The starting design is a nanobody of 123 residues, modelled against a fungal stress-response A/B barrel domain-containing protein. Every structure and every change in binding described here is a computational prediction, not an experimental observation.

Target sequence: MSTKPIRRVTLFKIPTEEGQEQLLAKYRTLPQEALKDGAPYLLDIQAGKAFPDQRAQDFTLAVSTVFKNKEDMLFYDTECTGHAGIKKVAMAVHEGVMIVYFESIFD

Starting nanobody sequence: EVQLVESGGGLVQAGGSLRLFCAASGFTISDGLMSWLRQAPGKRREWVALITARGRIDYADSVKDRFTISRDNAKNTVSLQMNSLKPEDTAIYFCARSEWGGFYFLDSAYDYWGQGTQVTVSS

Predicted complex (target, then binder):
């Protein structure tokens, strides 16, 4: 089993400013709301609007999350109620989502 | 060897009820996330309901309070009780399994799919 953290990049295509603001509002409270068995478990989270750039391919919002392992990432995606709230907003406002996760060569 | 088989679809009058079943083989349904999704003619597939390994349940707003997802671990089945059916509920209903998670409203979140069962609600 790997002991390296799992790093994850999530990109959203959210065409409206209002939608971007609604989703970022949910991410602002995620550090306090993402609990596993009553305790915080995300090692890091960053989120922000993409700067305008044609190379961004209409992705308008970027999120970085770090998990201790794949089990915590699976919990994040299936059981975490904090993340469930984010996904409900994303479902309403997004026009596309991309997810890439990896072990960093620097960890 | 993983299979999901839906059943229980059919024709029903508006206001009526149906119960859909999803039988799983090749894996234990309680070990992961199971969803119902549906696709109306000419429309994109949309997520309807989910139940997670730990038993957390959620619904799309359009079916909340009318549909109930449940799981029978002894029979290795997931079911969807659909009450107060409306013509807009007419669709092919799919049972799906997510091994790795992701955004449950995206088709890419699901690793295994049933063949679907038709539900037609007449006015």
């Amino acid at each position: 089993m790997s002991t390296k953290p799992i790093r994850r990049v999530t990109l959203f295509k959210i065409p409206t400013e209002e939608g971007q603001e609604q989703l970022l509002a949910k991410y602002r409270t995620l550090p306090q709301e993402a609990l596993k068995d009553g305790a915080p478990y995300l090692l890091d989270i960053q989120a922000g609007k993409a700067f305008p750039d044609q190379r961004a391919q209409d992705f308008t919002l970027a999120v970085s999350t770090v998990f201790k392992n794949k089990e915590d990432m699976l919990f994040y995606d299936t059981e975490c109620t904090g993340h469930a709230g984010i996904k409900k907003v994303a479902m309403a406002v997004h026009e596309g989502v991309m997810i890439v996760y990896f072990e960093s060569i620097f960890d | 060897e993983v299979q999901l088989v839906e059943s229980g679809g059919g024709l029903v009058q508006a206001g009526g009820s149906l119960r859909l079943f999803c039988a799983a083989s090749g894996f234990t349904i309680s070990d992961g996330l199971m969803s119902w999704l549906r696709q109306a003619p000419g429309k994109r597939r949309e997520w309807v309901a989910l139940i997670t390994a730990r038993g957390r349940i959620d619904y799309a707003d359009s079916v909340k309070d009318r549909f109930t997802i449940s799981r029978d671990n002894a029979k290795n089945t997931v079911s969807l009780q659909m009450n107060s059916l409306k013509p807009e509920d007419t669709a092919i209903y799919f049972c799906a399994r997510s091994e790795w998670g992701g955004f449950y409203f995206l088709d890419s979140a699901y690793d295994y799919w049933g063949q679907g069962t038709q539900v037609t609600v007449s006015s």

Residues are numbered sequentially along each chain, not by an antibody scheme. The nanobody's CDR2 loop makes mostly polar contacts: Thr52, Ala53, Arg54 and Arg56 gather around target Glu79, while Asp58 and Tyr59 engage target Lys88. CDR3 supplies hydrophobic packing. Its Phe103 lies against target Thr10, Phe12, Lys87, Val97 and Ile99, with Tyr104, Phe105 and Leu106 of the same loop covering adjacent surface. In addition, CDR1 Leu33 rests on target Thr78, and framework Trp47 on target Met91. Each trial edits the best design so far, called the baseline, and is compared with it.

Trial 1 is A53S/S108N. Ala53 in CDR2 hydrogen-bonds through its backbone to target Glu79, while Ser108 in CDR3 has no lasting contact. The pair is expected to enhance affinity and enters the baseline. Ser53 keeps the backbone bond and Asn108 stays off the target, so the contacts do not explain the gain, and neither edit can be credited alone.

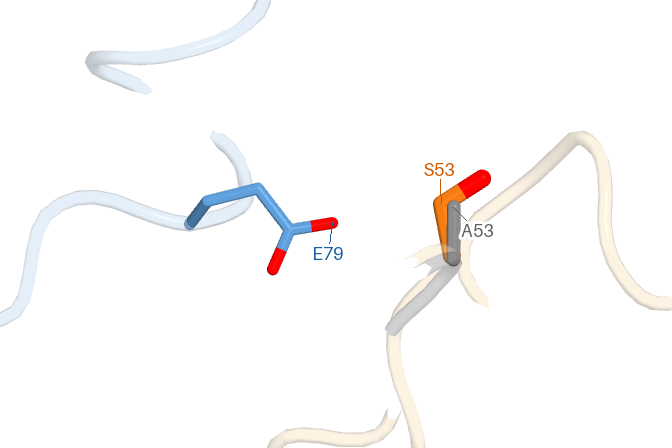
A53S beside target Glu79, with the old side chain in gray, the new one in orange and the target in blue. Here and below, any dashes link polar atoms that lie close in one sampled model; a bond that most other predictions lack is treated as absent in the text.

Trial 2, R54Y, changes a CDR2 arginine that forms a salt bridge with target Asp37, lies against target Phe75 and Glu79, and bonds to Glu79 through its backbone. The edit is predicted to be damaging and is dropped. Tyrosine retains only the packing on Glu79, and binder Ser53 loses its backbone bond as well. The bulky ring may shift the loop out of its bonding position.

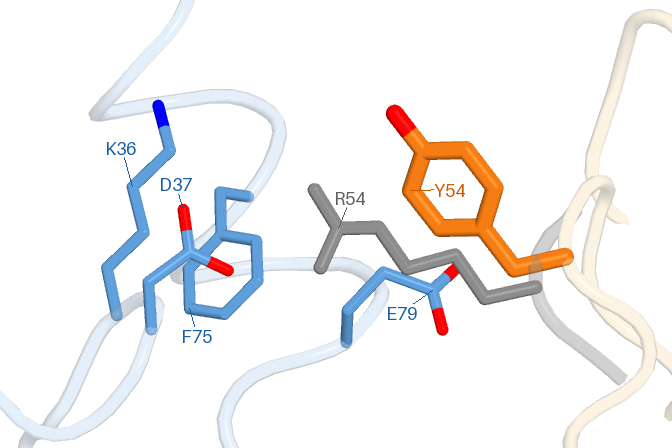
R54Y with target Lys36, Asp37, Phe75 and Glu79.

Trial 3, R54L, replaces the same arginine, with its contacts to target Asp37, Phe75 and Glu79, by an aliphatic residue. This is predicted to be tolerated, without a gain, so arginine stays. Leucine gives up Asp37 and Phe75 but preserves both the packing and the backbone bond to Glu79. Set beside tyrosine, this suggests that the backbone's hold on Glu79 matters more than the salt bridge.

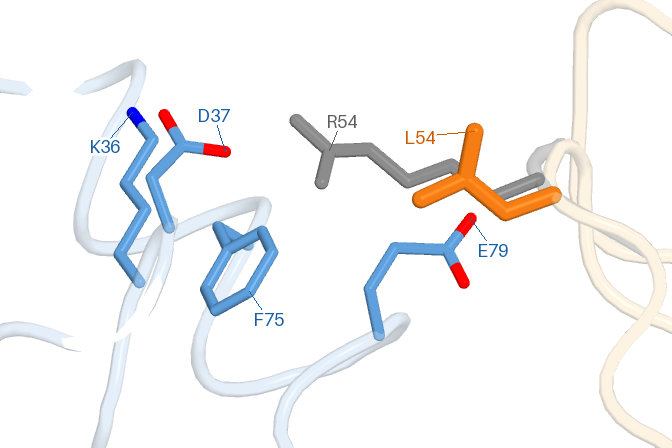
R54L with target Lys36, Asp37, Phe75 and Glu79.

Trial 4, F105Y, adds a hydroxyl to the CDR3 ring that sits among target Lys87, Ala90, Met91 and His94. It is expected to reduce affinity and is not kept. Tyrosine reaches only Lys87 and Met91, while binder Trp47 and Leu106 come away from target Met91 and Val97, respectively. A hydroxyl needs room and a bonding partner, which this site may not offer.

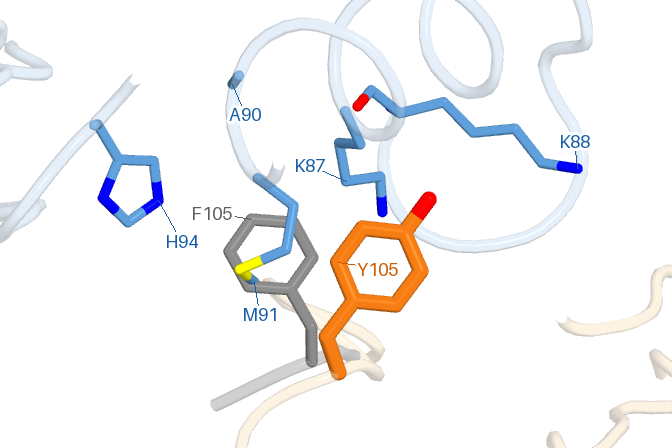
F105Y among target Lys87, Lys88, Ala90, Met91 and His94.

Trial 5 is R56S, at a CDR2 arginine that hydrogen-bonds to the backbone of target Thr78. The edit is predicted to be damaging, and the baseline stands. Serine only grazes target Glu79, and binder Arg54 loses its salt bridge to target Asp37. The new side chain is probably too short to reach the target backbone.

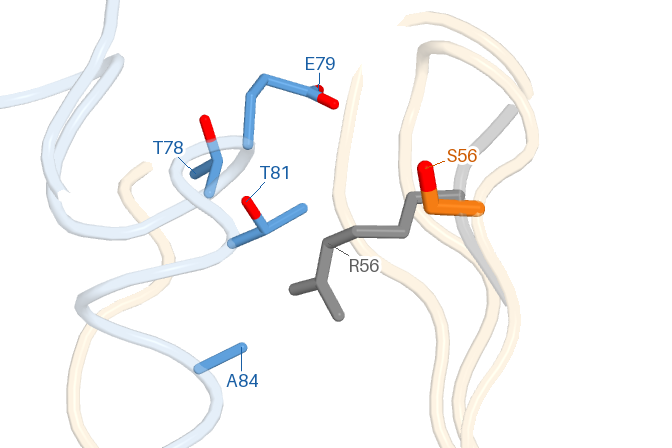
R56S near target Thr78, Glu79, Thr81 and Ala84.

Trial 6, W100T, removes a large CDR3 ring that only brushes target Leu74, Asp77 and Thr78. The change is predicted to be advantageous and is carried forward. Threonine touches the same residues just as lightly, but framework Asp61 gains a salt bridge with target Lys88. Shedding bulk that contributes little packing may let the nanobody settle more favorably.

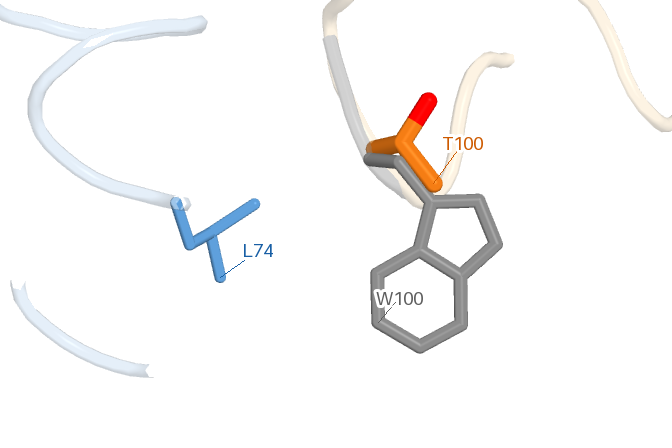
W100T near target Leu74.

Trial 7, I57T, alters a CDR2 residue with no persistent target contact. It is expected to reduce affinity, so isoleucine remains. Threonine makes no contact either, yet the bridge from binder Asp61 to target Lys88 disappears. The effect is presumably indirect, with isoleucine helping to support the local fold.

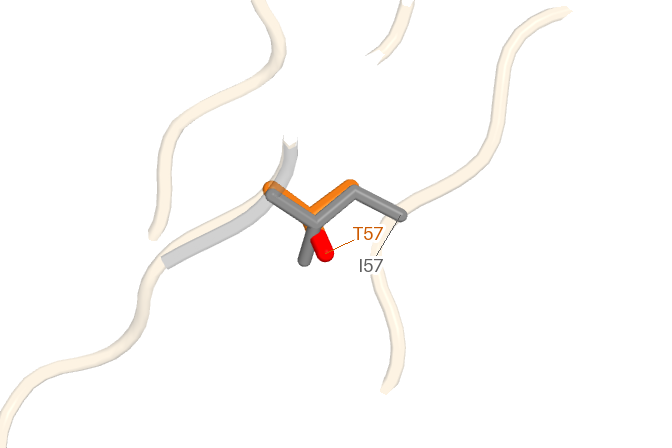
I57T, with no target residue close enough to be drawn.

Trial 8, S30K, puts a positive charge at a CDR1 position that does not engage the target. Predicted affinity is essentially unchanged, and the edit is not adopted. Lysine finds no steady partner and probably remains in solvent.

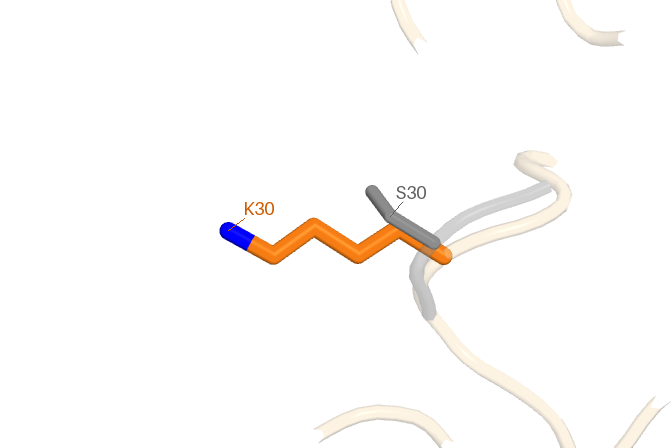
S30K, with no target residue within drawing range.

Trial 9 is G101T/F105L, both in CDR3. Gly101 skims target Asp77, Thr78 and Lys87, while Phe105 contacts target Lys87, Ala90, Met91 and His94. The pair is predicted to be severely damaging and is discarded. Thr101 now lies against target Leu74 and Asp77, but Leu105 keeps only Met91. Binder Trp47 leaves target Met91, and binder Tyr59 and Asp61 release target Lys88. In CDR2, Ser53 gains a hydrogen bond to target Glu79, while Arg54 approaches the like-charged target Lys36. The whole interface seems to shift, though this trial cannot apportion the blame.

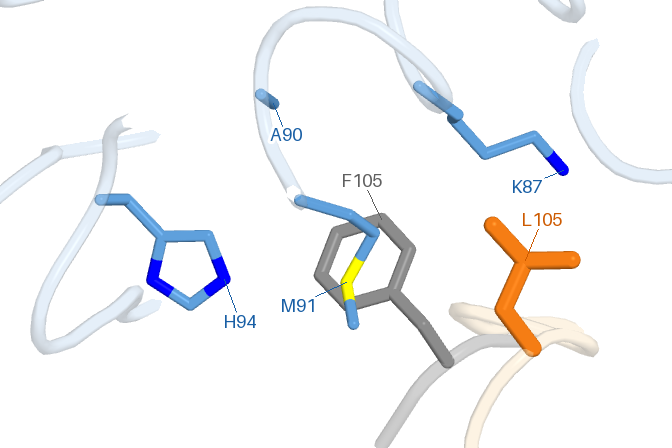
F105L among target Lys87, Ala90, Met91 and His94.

Trial 10, F105Q, edits that phenylalanine alone, putting a polar amide in its seat between target Lys87 and His94. This is expected to reduce affinity sharply and is rejected. Glutamine contacts only target Met91. The rearrangements outside CDR3 repeat those of trial 9, and binder Phe103 now also meets Met91. Losing the ring is thus enough to produce this pattern without any edit at binder Gly101.

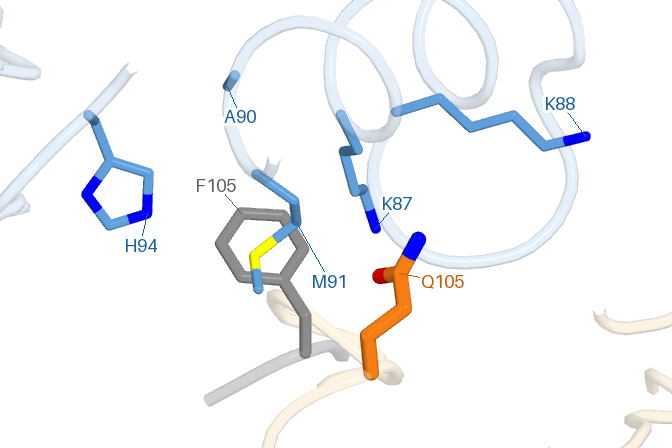
F105Q among target Lys87, Lys88, Ala90, Met91 and His94.

Trial 11, F105R, exchanges the same ring and its nonpolar packing for a long cation. The edit is predicted to be highly damaging, and phenylalanine stays. Arginine makes only glancing contact with target Lys88, which loses binder Asp58 and Tyr59 as partners. Binder Trp47 again leaves target Met91, and binder Arg54 again nears target Lys36. A positive charge likely fits poorly beside the target's Lys87 and Lys88. Taken together, the variants suggest that this site prefers a plain aromatic ring.

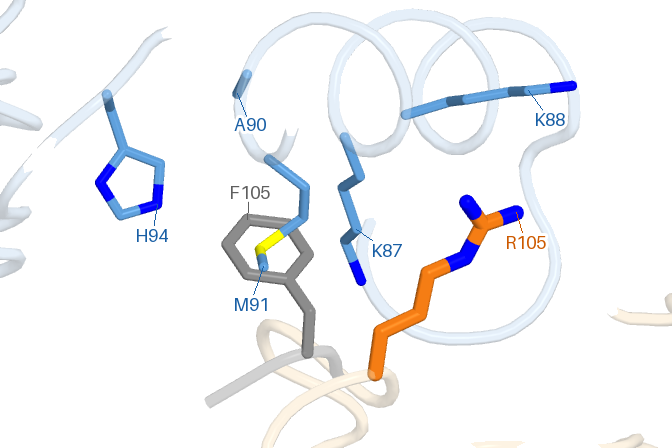
F105R among target Lys87, Lys88, Ala90, Met91 and His94.

Trial 12, L106Y, enlarges the CDR3 residue that rests on target Val97. It is expected to reduce affinity greatly and is set aside. Tyrosine trades that packing for a hydrogen bond to target His94. Binder Gly101 and Phe103 pick up contacts with target Lys87 and Ala90, respectively, but binder Trp47, Tyr59 and Asp61 lose theirs, and binder Arg54 moves toward target Lys36. The larger side chain probably cannot fit without displacing the nanobody, a cost the new bonds do not repay.

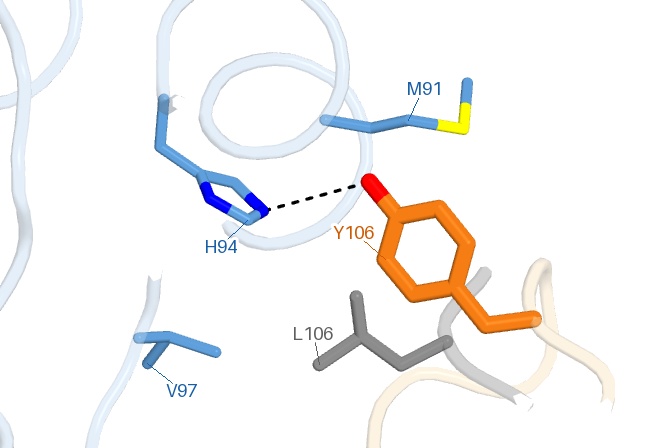
L106Y with target Met91, His94 and Val97.

Trial 13, R54H/R56K, replaces both CDR2 arginines. Arg54 contacts target Asp37, Phe75 and Glu79, and Arg56 bonds to the backbone of target Thr78. The combination is predicted to be strongly damaging and is dropped. His54 touches and hydrogen-bonds to Glu79, and Lys56 bonds to that residue's backbone. However, the backbone bonds from binder positions 53 and 54 are gone, as are the salt bridges to target Asp37 and from binder Asp61. The resemblance to R54Y suggests that a ring at 54 disturbs the loop, although the lysine may contribute too.

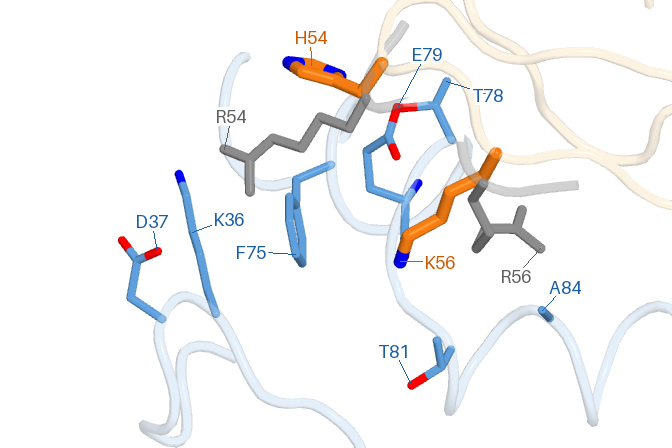
R54H/R56K with target Lys36, Asp37, Phe75, Thr78, Glu79, Thr81 and Ala84.

Trial 14 is R56K/G102A. Arg56 bonds to the backbone of target Thr78, and Gly102 in CDR3 uses its own backbone to bond to target Lys87. These edits are expected to reduce affinity by a wide margin, and neither is kept. Lys56 moves to target Glu79, while Ala102 only skirts target Arg8, Asp77 and Ile99, leaving the Lys87 bond to binder Gly101. Binder Ser53 loses its backbone bond, and binder Arg54 loses target Asp37 and Phe75. Lysine may not reproduce arginine's bonding geometry, or the added methyl may strain CDR3; neither edit is tested alone.

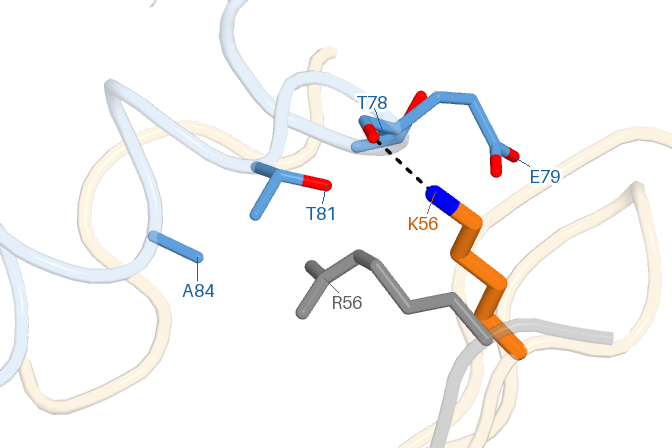
R56K near target Thr78, Glu79, Thr81 and Ala84.

Trial 15, G32A, adds a methyl at a CDR1 position with no stable target contact. It is predicted to be tolerated but no better, so the baseline is unchanged. Alanine also stays clear of the target, and binder Ser53 gains a hydrogen bond to target Glu79. That extra bond appears to be worth little, perhaps because it merely replaces one to water.

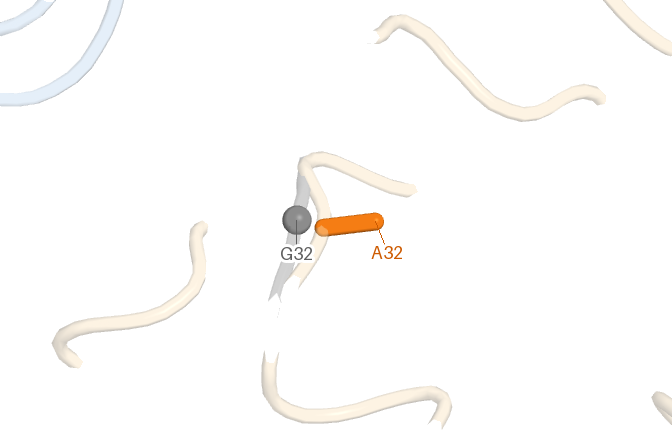
G32A, with no target residue near enough to show.

Trial 16, Y104H, changes the CDR3 tyrosine that lies against target Lys87. The edit is expected to enhance affinity and joins the baseline. Histidine only lightly touches target Lys87 and Met91, and the backbone of binder Gly102 now bonds to target Asp77. Binder Asp58 and Tyr59 let go of target Lys88, while binder Asp61 keeps its bridge. The smaller ring may allow CDR3 to sit better, although the contacts alone do not show why the exchange is favorable.

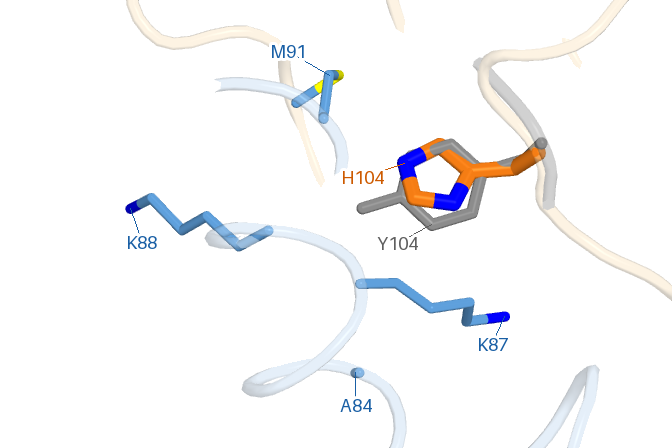
Y104H with target Ala84, Lys87, Lys88 and Met91.

The best design overall carries A53S/W100T/Y104H/S108N. It is predicted to bind far better than the starting design, and its interface is modelled with confidence.

Final nanobody sequence: EVQLVESGGGLVQAGGSLRLFCAASGFTISDGLMSWLRQAPGKRREWVALITSRGRIDYADSVKDRFTISRDNAKNTVSLQMNSLKPEDTAIYFCARSETGGFHFLDNAYDYWGQGTQVTVSS

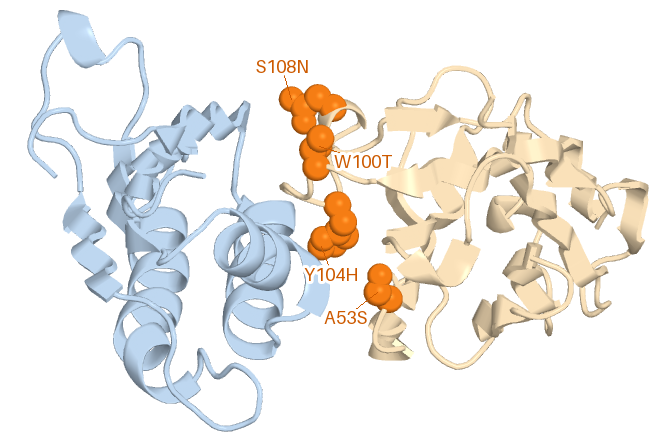
The final complex, with the target in pale blue, the nanobody in pale orange and the side chains changed by A53S/W100T/Y104H/S108N as orange spheres.

For this target, the predictions favor a hydrophobic CDR3 anchor. Binder Phe105 sits among target Lys87, Ala90, Met91 and His94, and binder Leu106 covers target Val97. Binder Phe103 on the target's strands and Trp47 on target Met91 complete the patch, though neither is edited here. The predictions also favor a CDR2 whose backbone at positions 53 and 54 bonds to target Glu79, with arginine or leucine at 54 and arginine at 56 to reach the target backbone. Keeping binder Ile57 goes with keeping the salt bridge from binder Asp61 to target Lys88.

The gains that can be traced to single edits come from smaller, polar side chains beside the anchor: threonine at binder position 100 and histidine at 104. The predictions argue against a hydroxyl, amide or positive charge at 105, a bulky tyrosine at 54 or 106, and a short side chain at 56. They give little reason to pursue a new hydrogen bond at the cost of the anchor's packing.